A binder for this site on DprA, a DNA-protecting protein from Gemmatimonas, faced a chemically mixed surface. Arginines and acidic side chains lay among a few hydrophobic residues and glycine-rich loops, whose exposed backbone offered hydrogen bonds but little to grip. All structures and outcomes here are a model's predictions, plausible but untested by experiment.

The target sequence was: MTRSSFPDDAADARDVIALRQVAGLGDVGVARLLSRHGDVSRALASVDAARRDDARRAADRILVDLQRIGGEALVAGSDRYPARLLELSDAPPVIYAQGTLASAHPPAVAIVGTRAATAYGLRVARAIATACARAGVTIVSGLARGIDGAAHEAALAAGGRTVAVLGTGLDVHYPRSHRTLQERIARDGLLLTEQRPGDTGHGGTFPRRNRIIAALADLTVVVEAGQGSGALITADHALELNRTVACVPNAIDQVSSLGSNALLKMHAEPILNVDDVLALLRVDRSSSTHVALDGDAARCWDAVQRGARDIDQVAAAAQLRPREAAAVLSALEIDGLVHFGPSGQVHPSVGAS

The starting design, a 92-residue helical minibinder, was: SDLSEEEIDRKVVELQREIKEAGGPDLDEEEYETVFTFFYFEQKVRRYRSRASPELIENLKAAGRKVAEILREVGIDPEPRLDLVRKVLAKL

In silico complex, binder last:
């Protein structure tokens, strides 16, 4: 067998949607009917009349709902369908989209991890996403709390492309805390989902969509993931597709990183600085990512880079009074160039240079 | 023969029903993901057998321990599932 379960030609979206709505059929059943009959119309005709009629009514409602919310149906094999999804053995026969389809084009990096991320994990996710976005790399993630959300927000803030793969319908906001973020991605990026409009999802739709995250990306970066995390499923999908998996090293006793640290013992590439991600993607760093500093800010920044770690050390090196140095360091922290540790010491932030 | 992710999801739903019958609450989002991850890696290790990578084996073991914790919290004996993991690994 040398072809996928889908027809080579684009099919009528209504019929593909209807086939997906046939009660009791599921993704495997749809693929089997398409393989058996060779075309969507025949596959749908083979279903008993009661289920077929219900499925057609459901498809009509879905199409109306998509129009209302500004989404569209993308049929496998059509020009608008993300071609990389066809590399999946279980590629969705239809996927629902809202936003800019060009955002799904390579190069792309998936940035995934825990919903309960440490401050360090969030900083690293943002730094990686920012650098990649500025270099023209699409940021792919699942819109979850924690690592996913940080990656999406950083991509948008950098003016870059981002794709959120949802476990709900396009018009369902989950988590509720990401309502505004989801709306921004719909406007300035791309939302993708297998779930019909209005579908609130369930626990299974979230781990299942992880295969789509992996398929859209050239590289999957696991920033922070505990044992049993769905991010490990995303990494496994990437490996099955012969795509590189990379992991950010974390403290060996950090529970939220035991899963991702374990990947480093096996097949994952370690991320020791932000440029490692760009190198794995074979993408040059954009010339516009560096913050130009002058005056007091430049001197304080230089002091921190040379090893000054408290306000008095920075002040002495920058020829400032301690109060002046503290004010400058606070501004650099806001700009993402430095951070303060729990002891009050100042450090350069990940990816700042 | 591999289970589809739909079939894996049905196994998670069945376990959730068992938990509810024992008087436990519905799985929260993280717990559901953990149970799904367990069944996902279980079928991968069964498929690959002696070819299963150390990473797949560690993922299965780790997810199994977390599932056992979930079951203990609701008073369900986790040993049948831990014993199943041991049997799968013994065949490698």
């Amino acid at each position: 067998m040398t072809r996928s379960s889908f027809p080579d030609d684009a099919a009528d979206a209504r019929d593909v949607i209807a086939l997906r709505q046939v009660a009791g059929l599921g993704d495997v059943g749809v693929a089997r009917l398409l393989s058996r009959h060779g075309d969507v119309s025949r596959a749908l005709a083979s279903v008993d009349a009661a289920r077929r009629d219900d499925a057609r009514r459901a498809a009509d409602r879905i199409l109306v709902d998509l129009q209302r919310i500004g989404g569209e149906a993308l049929v496998a094999g059509s020009d608008r369908y993300p071609a990389r999804l066809l590399e999946l053995s279980d590629a969705p026969p239809v996927i629902y989209a809202q936003g800019t389809l060009a955002s799904a084009h390579p190069p792309a990096v998936a940035i995934v991890g825990t919903r309960a991320a440490t401050a360090y994990g969030l900083r690293v996710a943002r730094a990686i996403a920012t650098a990649c976005a500025r270099a023209g790399v699409t940021i792919v993630s699942g819109l979850a709390r924690g690592i996913d959300g940080a990656a999406h927000e950083a991509a948008l803030a950098a003016g870059g492309r981002t794709v959120a793969v949802l476990g709900t319908g396009l018009d369902v906001h989950y988590p509720r805390s990401h309502r505004t973020l989801q709306e921004r991605i719909a406007r300035d990026g791309l939302l993708l989902t297998e779930q019909r409009p209005g579908d609130t999802g369930h626990g299974g739709t979230f781990p299942r969509r992880n295969r789509i995250i992996a398929a859209l990306a050239d590289l999957t970066v696991v920033v922070e993931a505990g044992q049993g995390s769905g991010a490990l499923i995303t990494a496994d999908h990437a490996l099955e597709l012969n795509r590189t998996v990379a992991c950010v090293p974390n403290a060996i006793d950090q529970v939220s990183s035991l899963g991702s640290n374990a990947l480093l013992k096996m097949h994952a590439e370690p991320i020791l600085n932000v440029d490692d991600v760009l190198a794995l993607l074979r993408v040059d760093r954009s010339s516009s990512t560096h913050v130009a500093l002058d005056g007091d800010a430049a001197r304080c920044w230089d002091a921190v880079q040379r090893g000054a770690r408290d306000i008095d050390q920075v002040a002495a090196a920058a020829q400032l009074r301690p109060r002046e140095a503290a004010a400058v360091l606070s501004a650099l922290e806001i700009d993402g160039l430095v951070h303060f540790g729990p002891s009050g010491q100042v450090h350069p932030s990940v990816g700042a240079s | 023969s591999d289970l589809s992710e739909e079939e894996i999801d049905r196994k998670v739903v069945e376990l959730q029903r068992e938990i509810k019958e024992a008087g436990g609450p519905d799985l929260d989002e993280e717990e559901y993901e953990t149970v799904f991850t367990f069944f996902y890696f279980e079928q991968k290790v069964r498929r690959y057998r002696s070819r299963a990578s150390p990473e797949l084996i560690e993922n299965l073991k780790a997810a199994g321990r977390k599932v056992a914790e979930i079951l203990r919290e609701v008073g369900i004996d986790p040993e049948p599932r831990l014993d199943l993991v041991r049997k799968v690994l013994a065949k490698l």

The first mutant, S4T, E5L, E30D and I76M, outperformed the starting design in silico. Binder Leu5 gave up the glutamate's hydrogen bond to target His237 but still lay against Arg208. Asp30 formed a salt bridge with target Arg115, which the longer glutamate had only grazed, and binder Glu6 gained one with Arg20. Thr4 remained peripheral and Met76 made no lasting contact. The new charge pairs may explain the gain, although no edit was isolated. All four edits were carried forward.

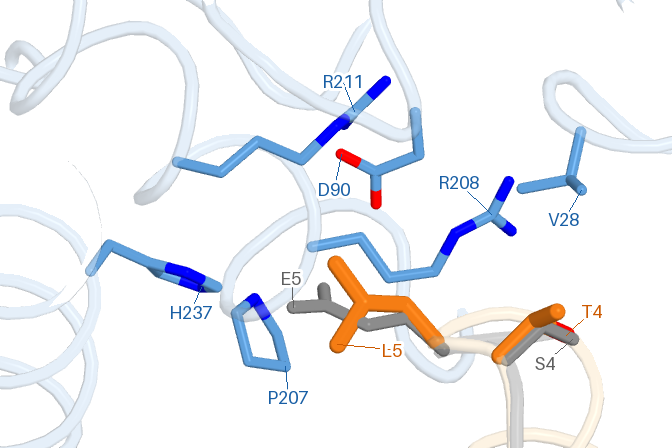
E5L and S4T near target Val28, Arg208 and His237, with old side chains in gray, new ones in orange and target residues in blue. The close-ups each come from a single predicted structure, whose polar contacts are dashed; the text goes by what most predictions agree on, which may be fewer bonds.

T4Y, L5M, T37F and N59V together came out level with the best design so far and were not kept. Tyr4 reached target Val28 and Asp90, Met5 added His237, and Val59 met Met266. Phe37 added Leu232 but lacked the threonine's hydrogen bond to the Gly228 backbone. Binder Glu6 also lost its salt bridge to Arg20, so gains and losses may have cancelled.

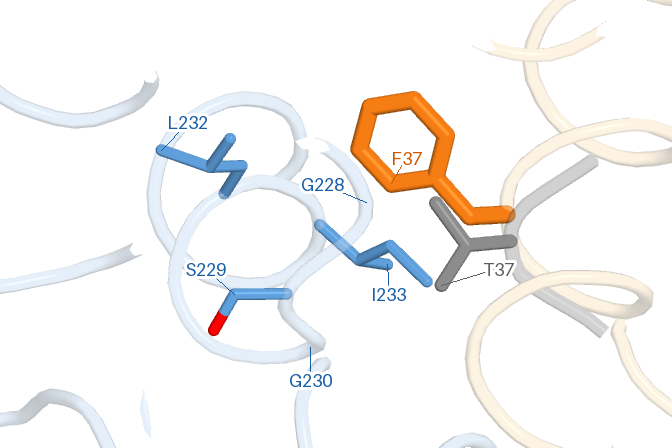
T37F beside target Gly228, Leu232 and Ile233.

The mutant with D9Y, Y32D, T37Y and K44H underperformed severely in silico. It could not be placed reliably on the target, leaving only the old contacts as clues. Binder Lys44 had paired with target Asp236 and Glu240, a role that a shorter, mostly neutral histidine would fill poorly. Tyr32 had covered Gly203 and Gly204, while the new tyrosines may have crowded the glycine loops.

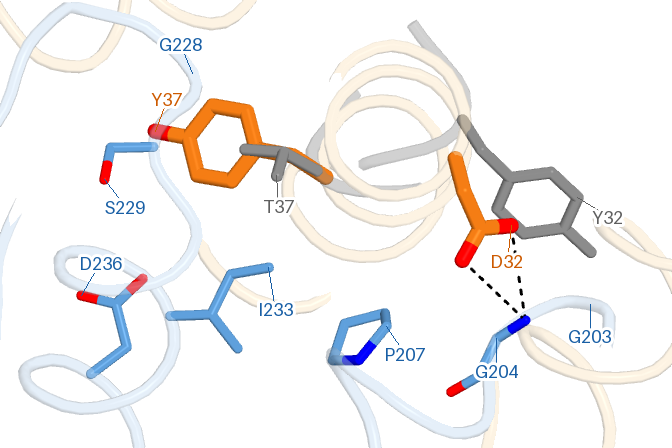
T37Y and Y32D near target Gly203, Gly204, Gly228 and Ile233.

Combining D30S, E33K, Y40E and L56F left the design far behind in the prediction, with no dependable binding geometry. Binder Asp30 and Glu33 had paired with target Arg115; the edits neutralized one and reversed the other. Glu40 also replaced a ring lying over Ile233 and His237 with a charge likely to repel Asp236. Leu56 had been outside the interface.

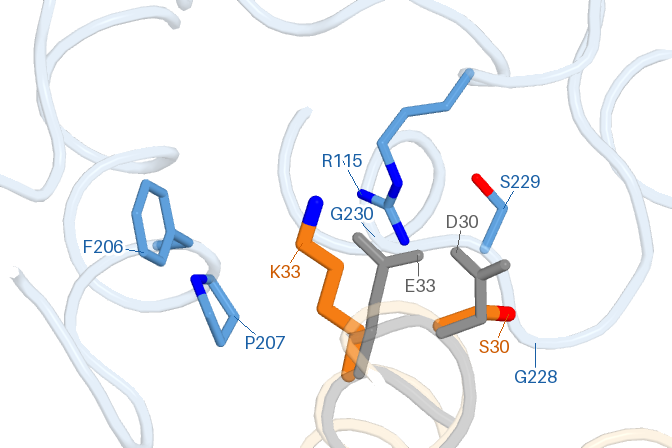
E33K and D30S near target Arg115 and Gly230, with the mutant laid onto the earlier design's pose.

E6N, E29R, F36I and R65Y also underperformed by a wide margin in silico. Asn6 lost the glutamate's salt bridges to target Arg20 and Arg208. Arg29 still hydrogen-bonded to Tyr174, but brought positive charge close to Arg115. Ile36 touched Gly203 and Pro207 without reaching Arg208 or Ile233 as phenylalanine had, and Tyr65 made no steady contact. Poorer charge matching and a smaller hydrophobic footprint probably both contributed.

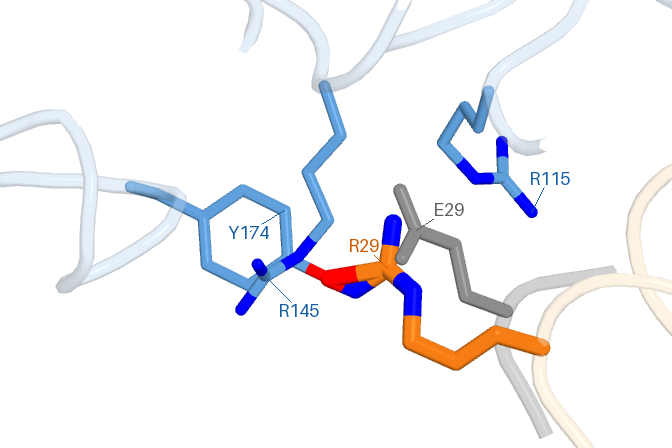
E29R beside target Arg115, Arg145 and Tyr174.

The next mutant carried L5E, L27F, F36R and F41L and came out far behind in the prediction. Its position on the target was uncertain. Binder Phe36 had rested on target Gly204, Pro207, Arg208 and Ile233, where an arginine would plausibly meet repulsion. Leu41 offered less surface to Leu232 and Ile233, Glu5 restored the starting residue, and position 27 had made no lasting contact.

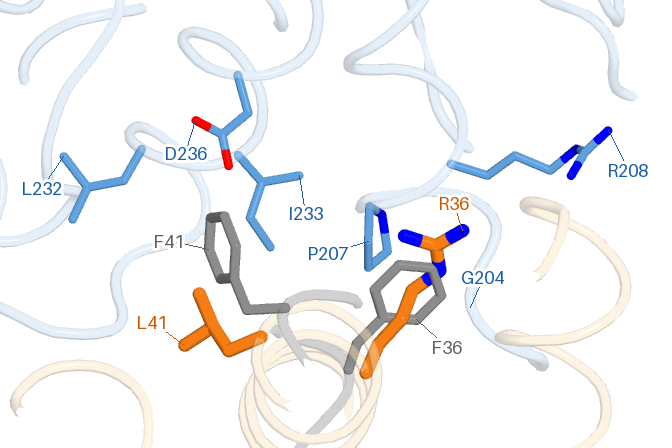
F36R and F41L near target Pro207, Arg208, Leu232 and Ile233.

Although chemically mild, E6Q, E29D, E33D and A62S underperformed in silico. Neutral Gln6 lost the links to target Arg20 and Arg208. Asp29 kept its hydrogen bond to Tyr174 but no salt bridges, and Asp33 held Arg115 but no longer bonded to the Gly230 backbone. Ser62 touched Gln227 as alanine had. Since a later mutant succeeded without those bonds at positions 29 and 33, the lost charge at position 6 was a reasonable suspect.

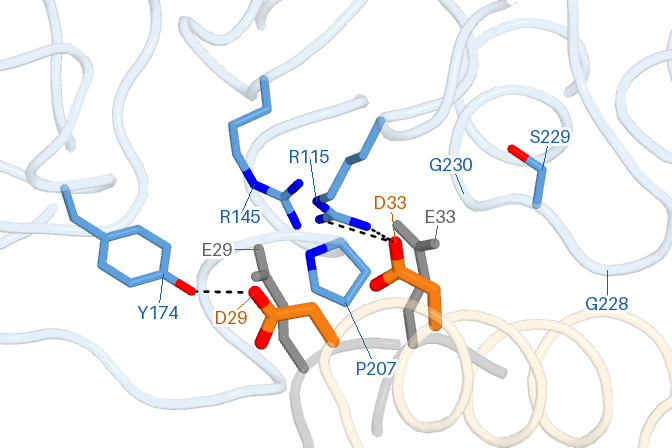
E33D and E29D near target Arg115, Arg145, Tyr174 and Gly230.

With D9E, F41T, E55H and K66R, the design came out behind in the prediction. Glu9 gained a salt bridge to target Arg208, and His55 a hydrogen bond to Asp236. However, Thr41 lost the ring's contacts with Leu232, Ile233 and Asp236, and Arg66 left Gln227. Binder Thr37 also lost Ile233, and Lys44 its pairing with Asp236, suggesting that the second helix sat less snugly.

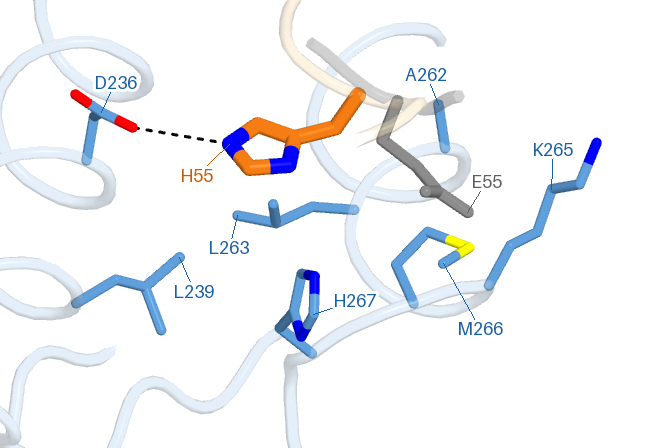
E55H near target Asp236, Leu263 and Met266.

The mutant bearing D9S, E29N, Y32E and E58Q outperformed the best design so far in silico. Ser9 hydrogen-bonded to the backbone of target Gly203, and Glu32 to that of Gly203 and Gly204 while touching His202. The old aspartate had only brushed this loop, and the tyrosine had merely rested on it. Asn29 surrendered its salt bridges and lay against Tyr174 and Phe206, while binder Asp30 now paired with Arg145 as well as Arg115. Gln58 scarcely reached Gln227. Satisfying the exposed backbone may have outweighed the losses, which included binder Phe41's contact with Leu232. All four edits were carried forward.

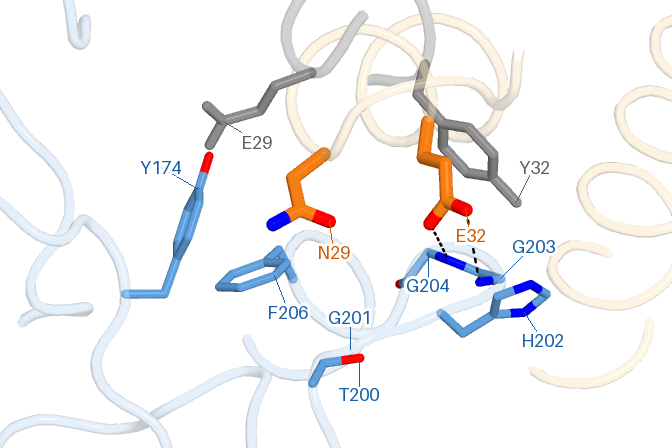
E29N and Y32E near target Tyr174, His202, Gly203, Gly204 and Phe206.

E33Q, N59D, A63I and K66T fell behind this new best design in the prediction. Gln33 still touched target Pro207 but could not form a salt bridge with Arg115. Asp59 traded a backbone hydrogen bond at Gly228 for a bond to Gln227, and Thr66 lost the lysine's hold on the Gln227 backbone. Ile63's new contact with Gly228 apparently did not compensate.

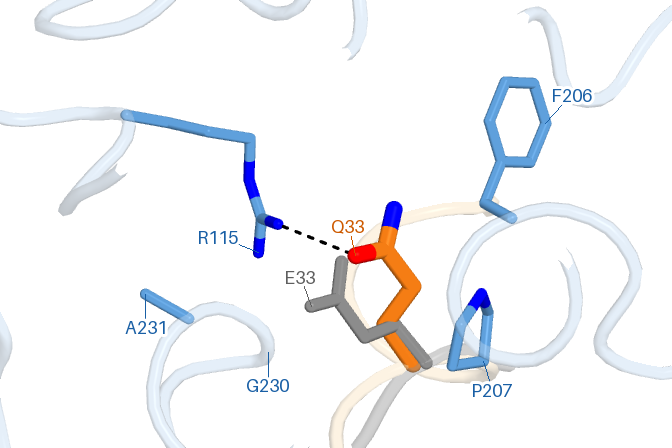
E33Q near target Arg115, Phe206 and Pro207.

A mutant with D30A, F36Y, T37D and Y40I underperformed badly in silico and yielded no trustworthy complex. Alanine removed the charge that had paired with target Arg115 and Arg145, and isoleucine could not repeat binder Tyr40's hydrogen bond to Asp236. Tyr36 and Asp37 probably also brought polar groups against hydrophobic Ile233.

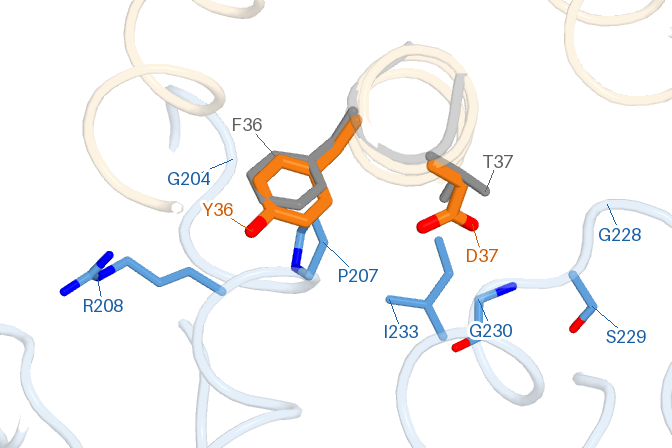
F36Y and T37D near target Pro207, Arg208, Gly228 and Ile233.

K44E, N59D, A62K and A63L came out a long way behind in the prediction. Glu44 placed a negative charge beside target Asp236 and Glu240, where lysine had formed salt bridges. Asp59 again shifted to Gln227, Lys62 stayed against that residue, and Leu63 touched Gly228. The charge reversal was the likeliest cause, though it was not tested alone.

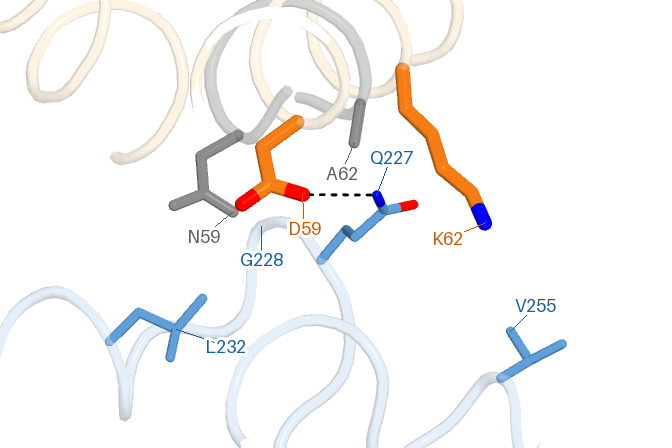
N59D and A62K near target Gln227 and Gly228.

The combination E6L, V13Y, F36L and F41H underperformed heavily in silico, with no reliable docking. Leu6 could not pair with target Arg20 or Arg208, and Leu36 lacked the flat ring that had spanned Pro207 and Ile233. Tyr13 added bulk near Gly203, and His41 added polarity near Gly228.

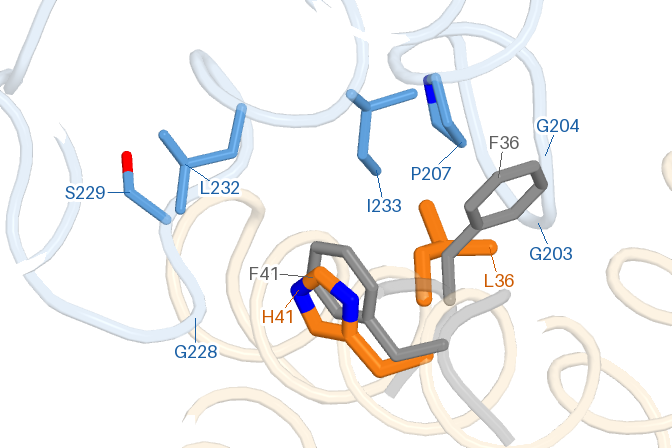
F36L and F41H near target Pro207, Gly228, Leu232 and Ile233.

N29G, Y40K, K44R and N59F put the design far behind in the prediction, and its placement was unresolved. Lys40 removed the ring that had covered target Ile233 and His237. Gly29 had no side chain for Tyr174 and Phe206 and may have weakened the helix, while Phe59 could not repeat the asparagine's bond to Gly228. Arg44 preserved the positive charge, but its own effect was unknown.

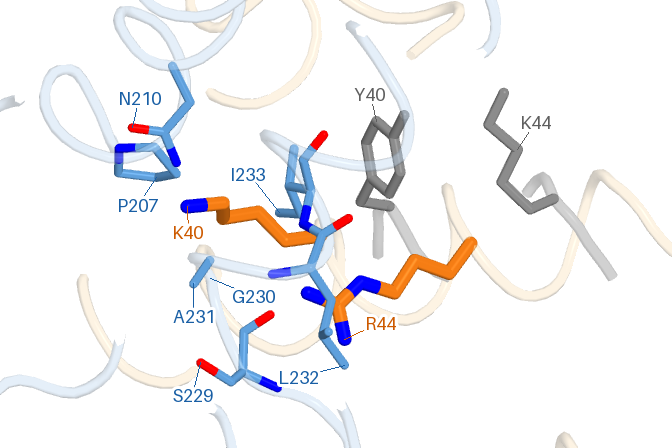
Y40K and K44R near target Leu232 and Ile233, with the mutant laid onto the earlier design's pose.

The best design overall was the ninth mutant, which carried S4T, E5L, D9S, E29N, E30D, Y32E, E58Q and I76M. It outperformed the starting design in silico, with a confidently predicted interface.

Its sequence was: SDLTLEEISRKVVELQREIKEAGGPDLDNDEEETVFTFFYFEQKVRRYRSRASPELIQNLKAAGRKVAEILREVGMDPEPRLDLVRKVLAKL

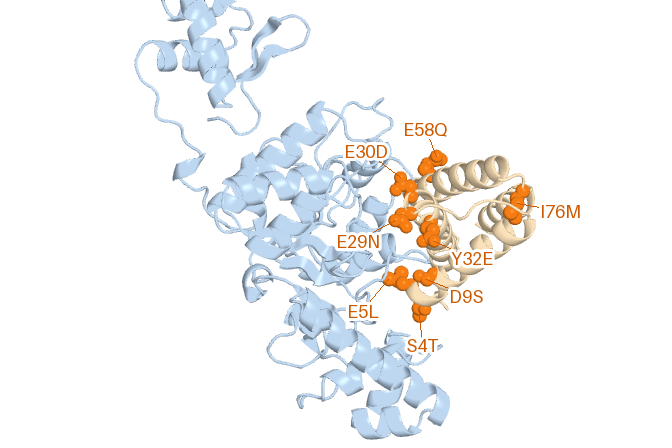
The whole final complex, with the target in pale blue, the binder in pale orange and side chains that differ from the start as orange spheres.

Because edits came in groups, the preferences at single positions remained inferences. The predictions favored an aromatic center on the binder's second helix, with Phe36 against target Pro207, Arg208 and Ile233, and Tyr40 over Ile233 and His237, bonded to Asp236. Around it they favored matched charges: Glu6 for Arg20 and Arg208, Asp30 for Arg115 and Arg145, Glu33 for Arg115, and Lys44 for Asp236 and Glu240. The glycine loops appeared to suit hydrogen-bonding side chains, with Ser9 and Glu32 at Gly203 and Gly204, Asn59 at Gly228 and Lys66 at Gln227. Binder position 29 did not need a charge, and extra bulk at positions 4, 5 and 37 brought no net gain in the mutant that combined them. The changes to avoid, judging by the predictions, were neutralizing or reversing the paired charges, placing positive residues beside Arg115, and replacing the binder's rings at positions 36, 40 and 41.